Q: The target is an ANTAR domain-containing protein from Saccharopolyspora, with this sequence: MSPSSHHGIVGQVQAAVDTALVKVLTVDAAAMPRVRSQVQHALGLLVQIDGDQAIIVHDAADVIRAADEHLNAGRWQEARCALVTARGRLARPGARYTGTTSPTDNPTPE

The starting nanobody, numbered sequentially rather than by an antibody scheme, is: QVQLVESGGGLVQPGGSLRLSCAASGFTLAYYNMGWFRQDPGKEREFVAALPWLGRSTAYADSVKGRFTISRDNAKNTLYLQMNNPKPEDTAVYYCARDDRSRPRFRAENIDYWGQGTQVTVSS

A: Every structure and binding outcome here comes from computation, with nothing measured.

Q: In the first trial, could Y31F + W53E cost the binder some of its grip on the target?

A: Yes, the predicted grip loosens sharply, and no reliable binding arrangement emerges. Binder Y31 originally rests against target L43, V47 and R65, and W53 against L43, L46, V47 and A61. A charged glutamate probably suits that greasy patch poorly, though the two mutations are not separated.

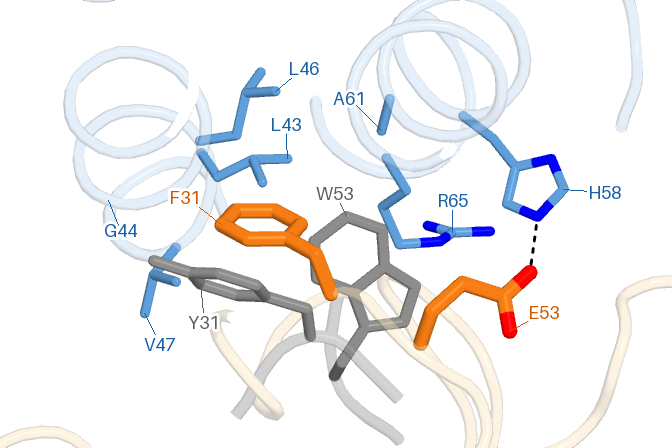
Y31F + W53E near target L43, L46, V47 and R65, with old side chains gray, new ones orange and target residues blue. Only one of the repeated predictions is pictured each time, with dashes for its possible hydrogen bonds; a bond that most other predictions lack is treated as absent in the text.

Q: Is Y31N an upgrade over the baseline for binding?

A: No, it is predicted to be a sideways move. Asparagine gives up the ring's packing but keeps the backbone hydrogen bond to target R65. The binder repositions and its R103 gains a salt bridge with target D59, which may compensate. The starting design remains the baseline.

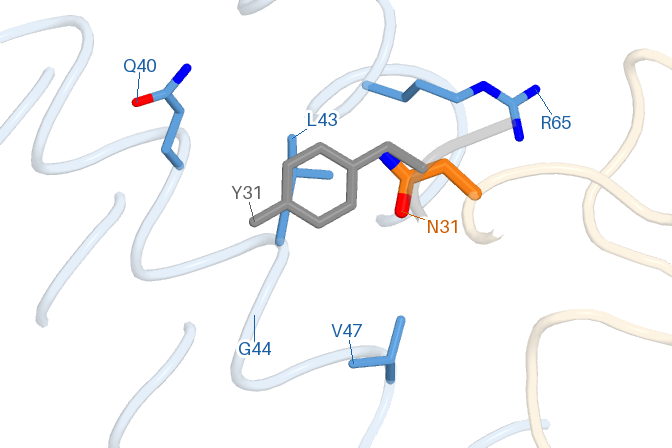
Y31N beside target L43, V47 and R65.

Q: Can Y31I + W53E be regarded as beneficial for engaging the target?

A: No, it is computed to be highly detrimental, again leaving no trustworthy placement. Both aromatic rings leave the patch around target L43 and V47. Since Y31N is tolerated and both collapses share W53E, the glutamate is the likelier cause.

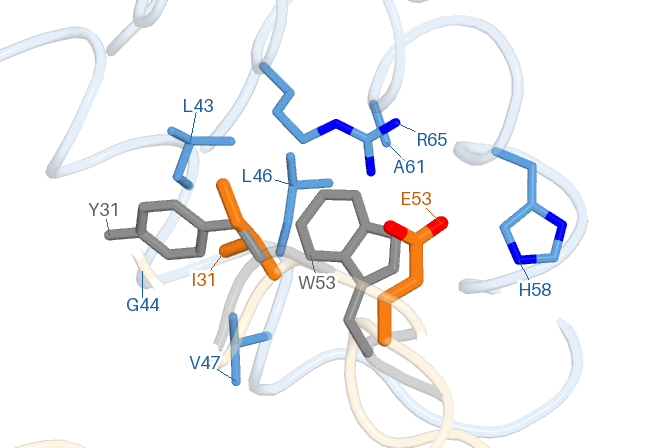
Y31I + W53E laid onto the earlier pose, near target L43, L46, V47 and R65.

Q: Could R56K + D112G weaken the binder's hold?

A: No, the modelled hold tightens, and this becomes the baseline. Binder R56 hydrogen-bonds to the backbone of target V47, whereas lysine only grazes V47 and Q48. Position 112 has no lasting target contact either way. The binder also moves, losing the backbone hydrogen bond from its D100 to target R65, so the contacts do not explain the gain.

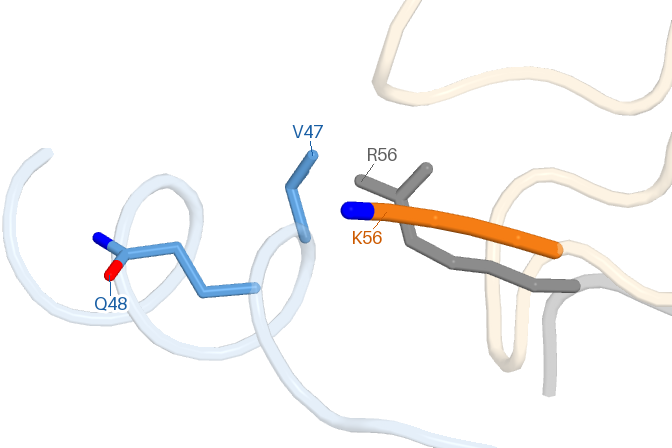
R56K near target V47 and Q48, with the old binder laid onto the new pose.

Q: Does P52F improve on that baseline?

A: Yes, it is a predicted upgrade and is carried forward. The proline in CDR2 makes no lasting contact, while phenylalanine lies against P103 in a target loop as the binder resettles. The added packing may help, or removing proline may free the backbone beside W53.

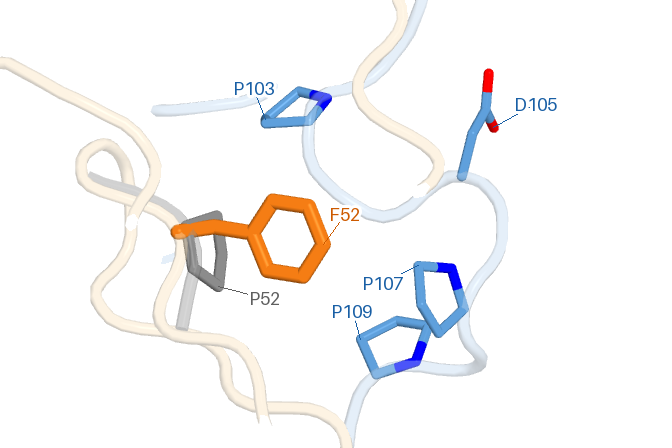
P52F with target P103, D105, P107 and P109.

Q: Is P104D + R105T + R107Y beneficial for engagement?

A: No, it is predicted to be detrimental. In CDR3, D104 newly brushes target H58, T105 keeps only a faint touch on P107, and Y107 gains packing against P107, T108 and P109. Binder R103 even adds salt bridges to target D59 and D62 in the altered pose. These gains leave the decline unexplained.

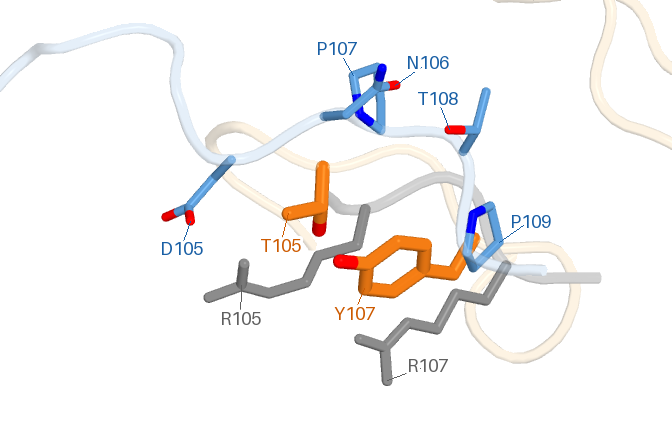
R105T and R107Y along the target stretch from D105 to P109.

Q: Could Y31L + G55S + P104D cost the binder some grip?

A: Yes, the computed grip loosens greatly. L31 retains tyrosine's contacts, but S55 loses glycine's light touch around target I49, and D104 only skims target D105 to P107. As the binder moves, its W53 leaves target L43 and its F47 leaves target P107. Those losses may outweigh a new hydrogen bond from binder K56 to the target I49 backbone.

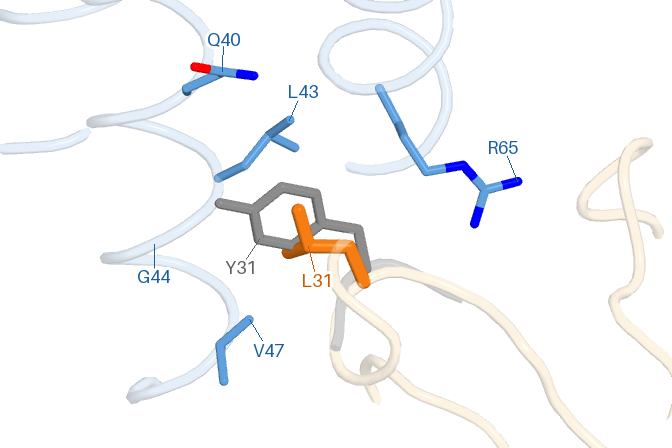
Y31L near target Q40, L43, V47 and R65.

Q: Is Y31L alone an upgrade?

A: No, it is a predicted downgrade, though a milder one, suggesting that G55S, P104D or both add harm in the previous trial. Leucine keeps target L43 and the backbone bond to R65 but loses V47. Binder L54 reaches target I49, while W53 again parts from L43. Hydrophobic character alone seems insufficient to replace tyrosine here.

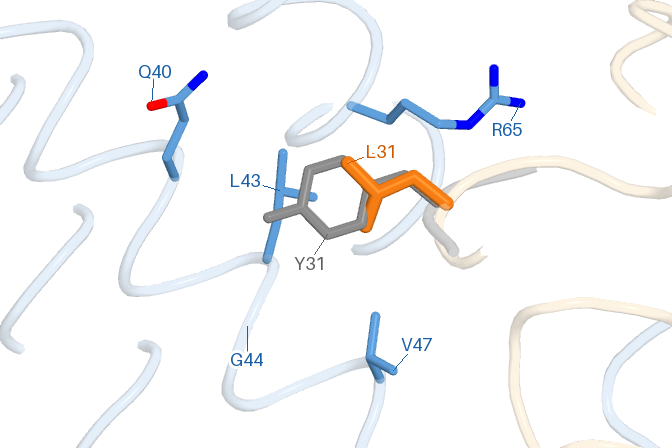
Y31L with target L43, G44, V47 and R65.

Q: Can L54R + S57P + R103S be considered helpful for binding?

A: No, it is very harmful in the prediction, which finds no dependable docking. Binder L54 sits against target L46, H58 and A61, while S57 has no lasting contact and R103 only brushes T100 and T101. Burying a charge at 54 is a plausible cause, but proline could also distort CDR2.

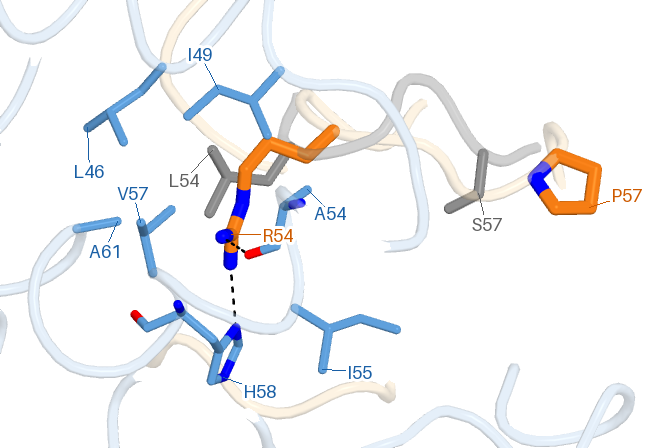
L54R and S57P near target L46, I49, H58 and A61.

Q: Could P104N + R105S + R107Y loosen the grip?

A: Yes, the predicted grip loosens. N104 grazes target Y97, T100 and D105, S105 keeps a faint touch on N106, and Y107 settles against P107 and T108. The contacts give no clear reason. Like the earlier CDR3 triple, this removes a proline and two arginines, so loop shape or charge may matter.

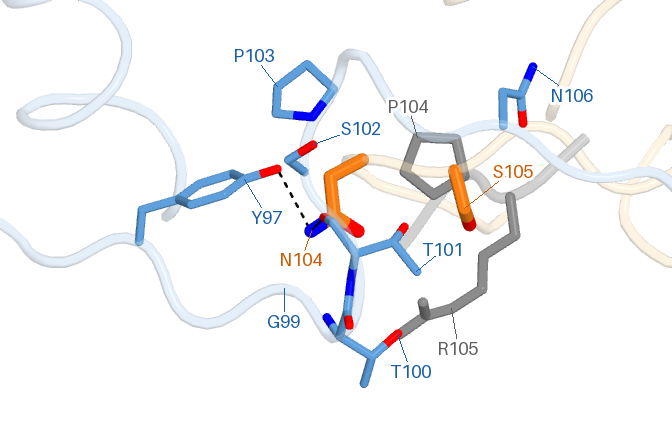
P104N and R105S near target Y97, T100 and N106, with the old binder laid onto the new pose.

Q: Is A59G a step up from the baseline?

A: No, the model makes it a sideways move, and it is not kept. Without its methyl group, binder position 59 goes from packing against target P107 to merely brushing it, while binder R103 picks up target Y97. The alanine contact seems minor or easily offset.

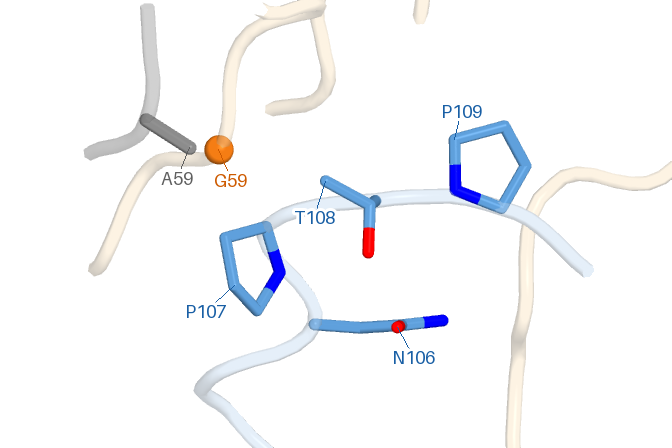
A59G beside target N106, P107, T108 and P109.

Q: Can Y31R be regarded as beneficial?

A: No, it is predicted to be strongly detrimental. Arginine keeps target L43 and the backbone bond to R65, but both it and binder A30 lose V47 as the pose changes. A long, charged side chain probably fits this hydrophobic edge badly, whereas small, neutral asparagine is tolerated in the starting design.

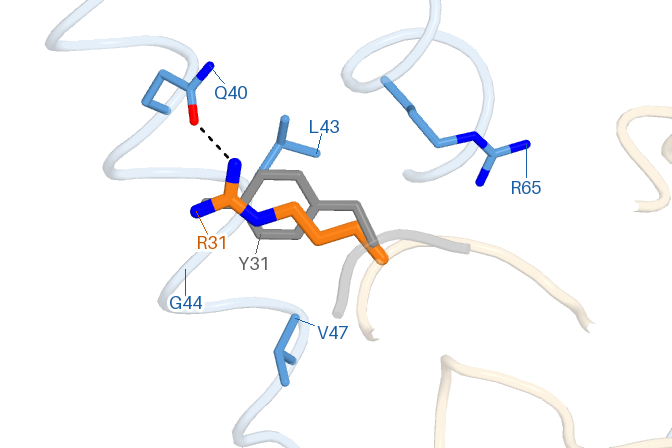
Y31R near target L43, V47 and R65.

Q: Could W53Q + A59R cost the binder some of its hold?

A: Yes, the expected hold weakens severely. Glutamine trades tryptophan's packing against target L43, L46, V47 and A61 for a hydrogen bond to R65, and R59 loses target P107. The binder shifts and makes new contacts elsewhere, but Y31 loses its backbone bond to target R65. Uncovering the hydrophobic patch is probably costly, though A59R may contribute.

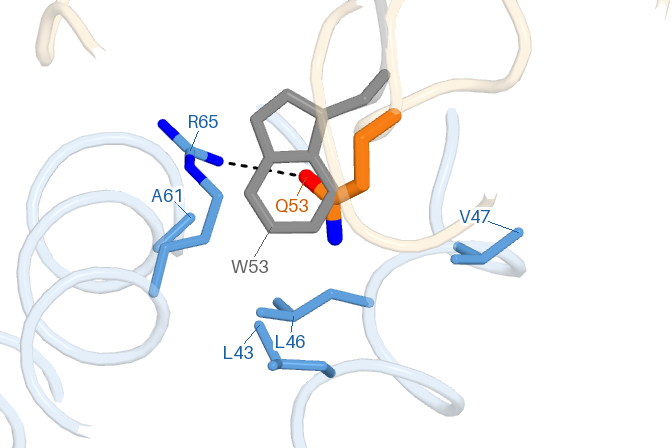
W53Q among target L43, L46, V47, A61 and R65.

Q: Is F52L an upgrade?

A: No, predicted binding is about level, so phenylalanine stays. Leucine loses target P103, while binder R103 gains target Y97 in an adjusted pose. The ring's contact therefore looks dispensable, and the earlier benefit of P52F may owe more to replacing proline.

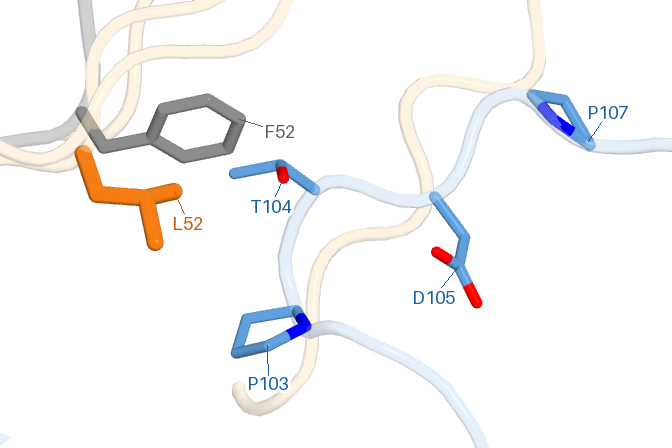
F52L near target P103, T104, D105 and P107.

Q: Does F52Y + K56R benefit engagement?

A: No, it is computed to be inconsequential and is not adopted. Tyrosine leaves target P103 for N106 and hydrogen-bonds to the P107 backbone. R56 swaps lysine's packing on target Q48 for hydrogen bonds to the backbone of V47, Q48 and I49. The repositioned binder also gains target P109 and E110, while its F47 loses P107. Extra hydrogen bonds may simply replace those made with water.

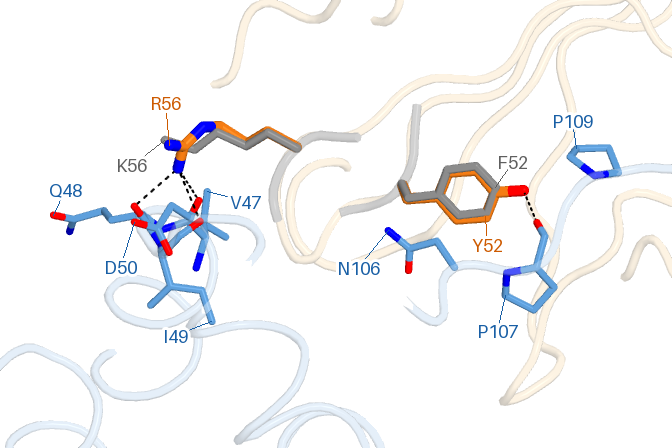
F52Y and K56R with target V47, Q48, I49, N106 and P107.

Q: Could W53S + R103W weaken the grip?

A: Yes, the modelled grip weakens. Serine only grazes target V47 and R65, leaving tryptophan's patch largely uncovered, and W103 brushes T100 and T101 just as arginine does. The binder shifts, its Y31 and Y32 exchanging hydrogen bonds to target R65 and E69 for other contacts. Losing W53 is the likelier cause, though it is not isolated.

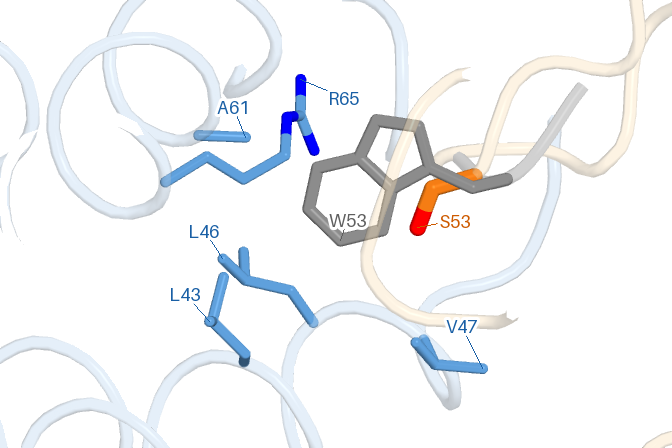
W53S facing target L43, L46, V47, A61 and R65.

Q: Is Y32R + K56T + R105Q an upgrade over the baseline?

A: Yes, it is a predicted upgrade and becomes the new baseline. R32 turns tyrosine's hydrogen bond with target E69 into a salt bridge, still lying against R65 despite their like charges. T56 gives up target Q48 to hydrogen-bond with the V47 backbone, and Q105 only brushes P103. In the new pose, binder G55 pairs backbone to backbone with target L46 and V47, and D100 regains its bond to R65. The salt bridge and backbone pairing plausibly help, but no single mutation can be credited.

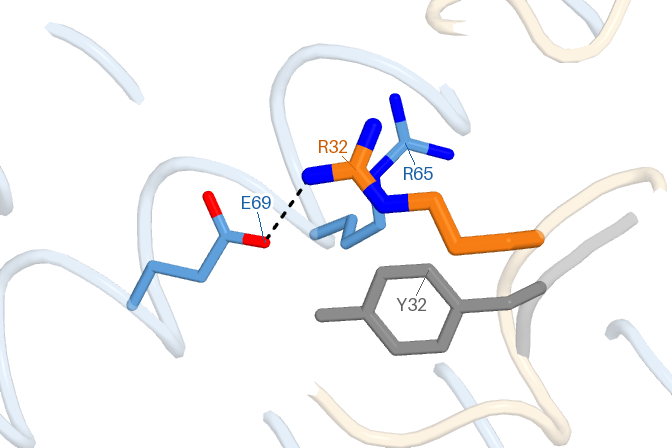
Y32R with target R65 and E69.

Q: Can R32K + G55R + R107G be regarded as beneficial?

A: No, it is predicted to be severely detrimental, with no credible bound arrangement. Binder R32 supplies the salt bridge to target E69, G55 the backbone pairing with L46 and V47, and R107 only light touches on N106 and P107. Lysine keeps the charge, so crowding at 55 is a reasonable suspect, though unproven.

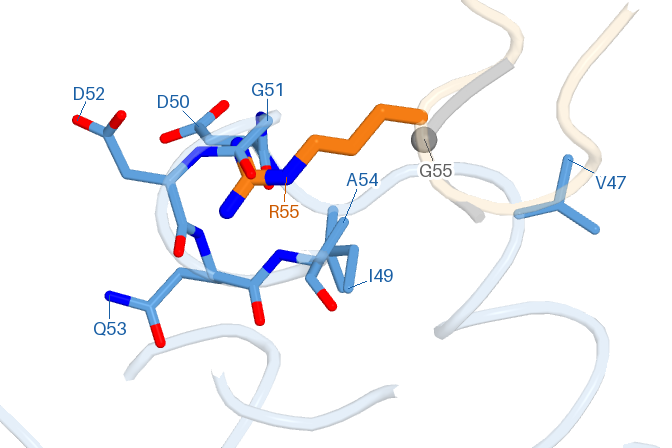
G55R laid onto the earlier pose, near target V47, I49, D50 and A54.

Q: Could R101G cost the binder some of its grip?

A: Yes, the predicted grip loosens dramatically. Binder R101 only skims target D62, and glycine skims D62 and R65. Its neighbors suffer, however: D100 loses its backbone bond to target R65, and S102 loses its hydrogen bonds to D62. Arginine probably supports the CDR3 shape that positions them, which flexible glycine may not hold.

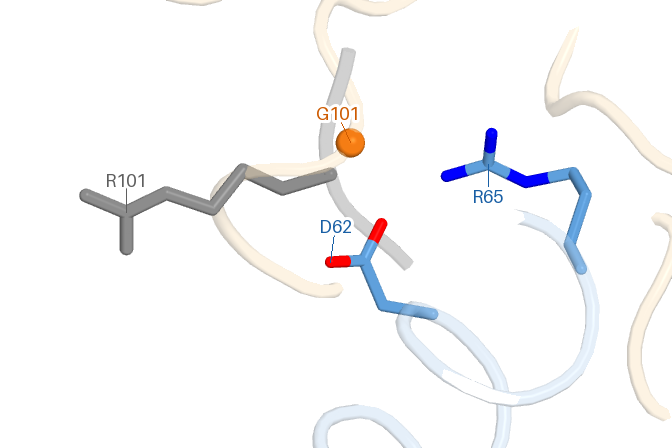
R101G near target D62 and R65.

Q: Which design comes out best overall?

A: The one carrying Y32R + P52F + R56T + R105Q + D112G, predicted to bind far better than the start, with a confidently modelled interface. Its sequence is: QVQLVESGGGLVQPGGSLRLSCAASGFTLAYRNMGWFRQDPGKEREFVAALFWLGTSTAYADSVKGRFTISRDNAKNTLYLQMNNPKPEDTAVYYCARDDRSRPQFRAENIGYWGQGTQVTVSS

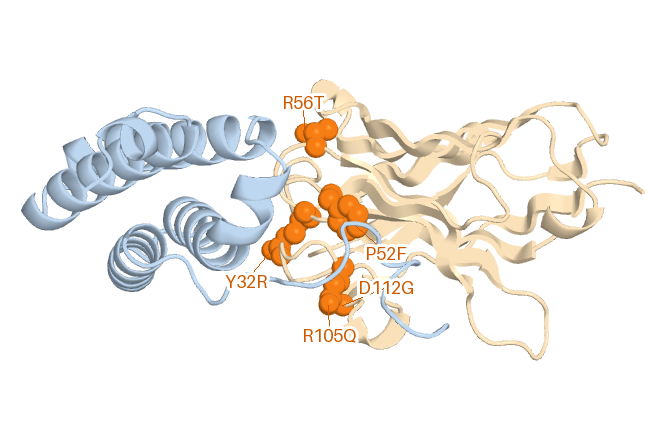
The whole final complex, with the target pale blue, the binder pale orange and side chains that differ from the start as orange spheres.

Q: What does this target want from a binder?

A: The predictions favor hydrophobic cover for target L43, L46, V47 and A61, supplied by binder Y31, W53 and L54. Beside them, G55 and T56 hydrogen-bond to the target backbone. The charged side of the site is met by binder R32 pairing with target E69, by Y31, D100 and S102 bonding to R65, and by S102 bonding to D62, apparently supported by R101. Position 52 accepts phenylalanine or leucine.

They disfavor leucine or arginine at 31 and glycine at 101. Polar replacements at 53, arginine at 54, a side chain at 55 and loss of binder P104 also fare poorly, though only in combinations. Extra contacts with the target loop around P107 bring no consistent predicted gain.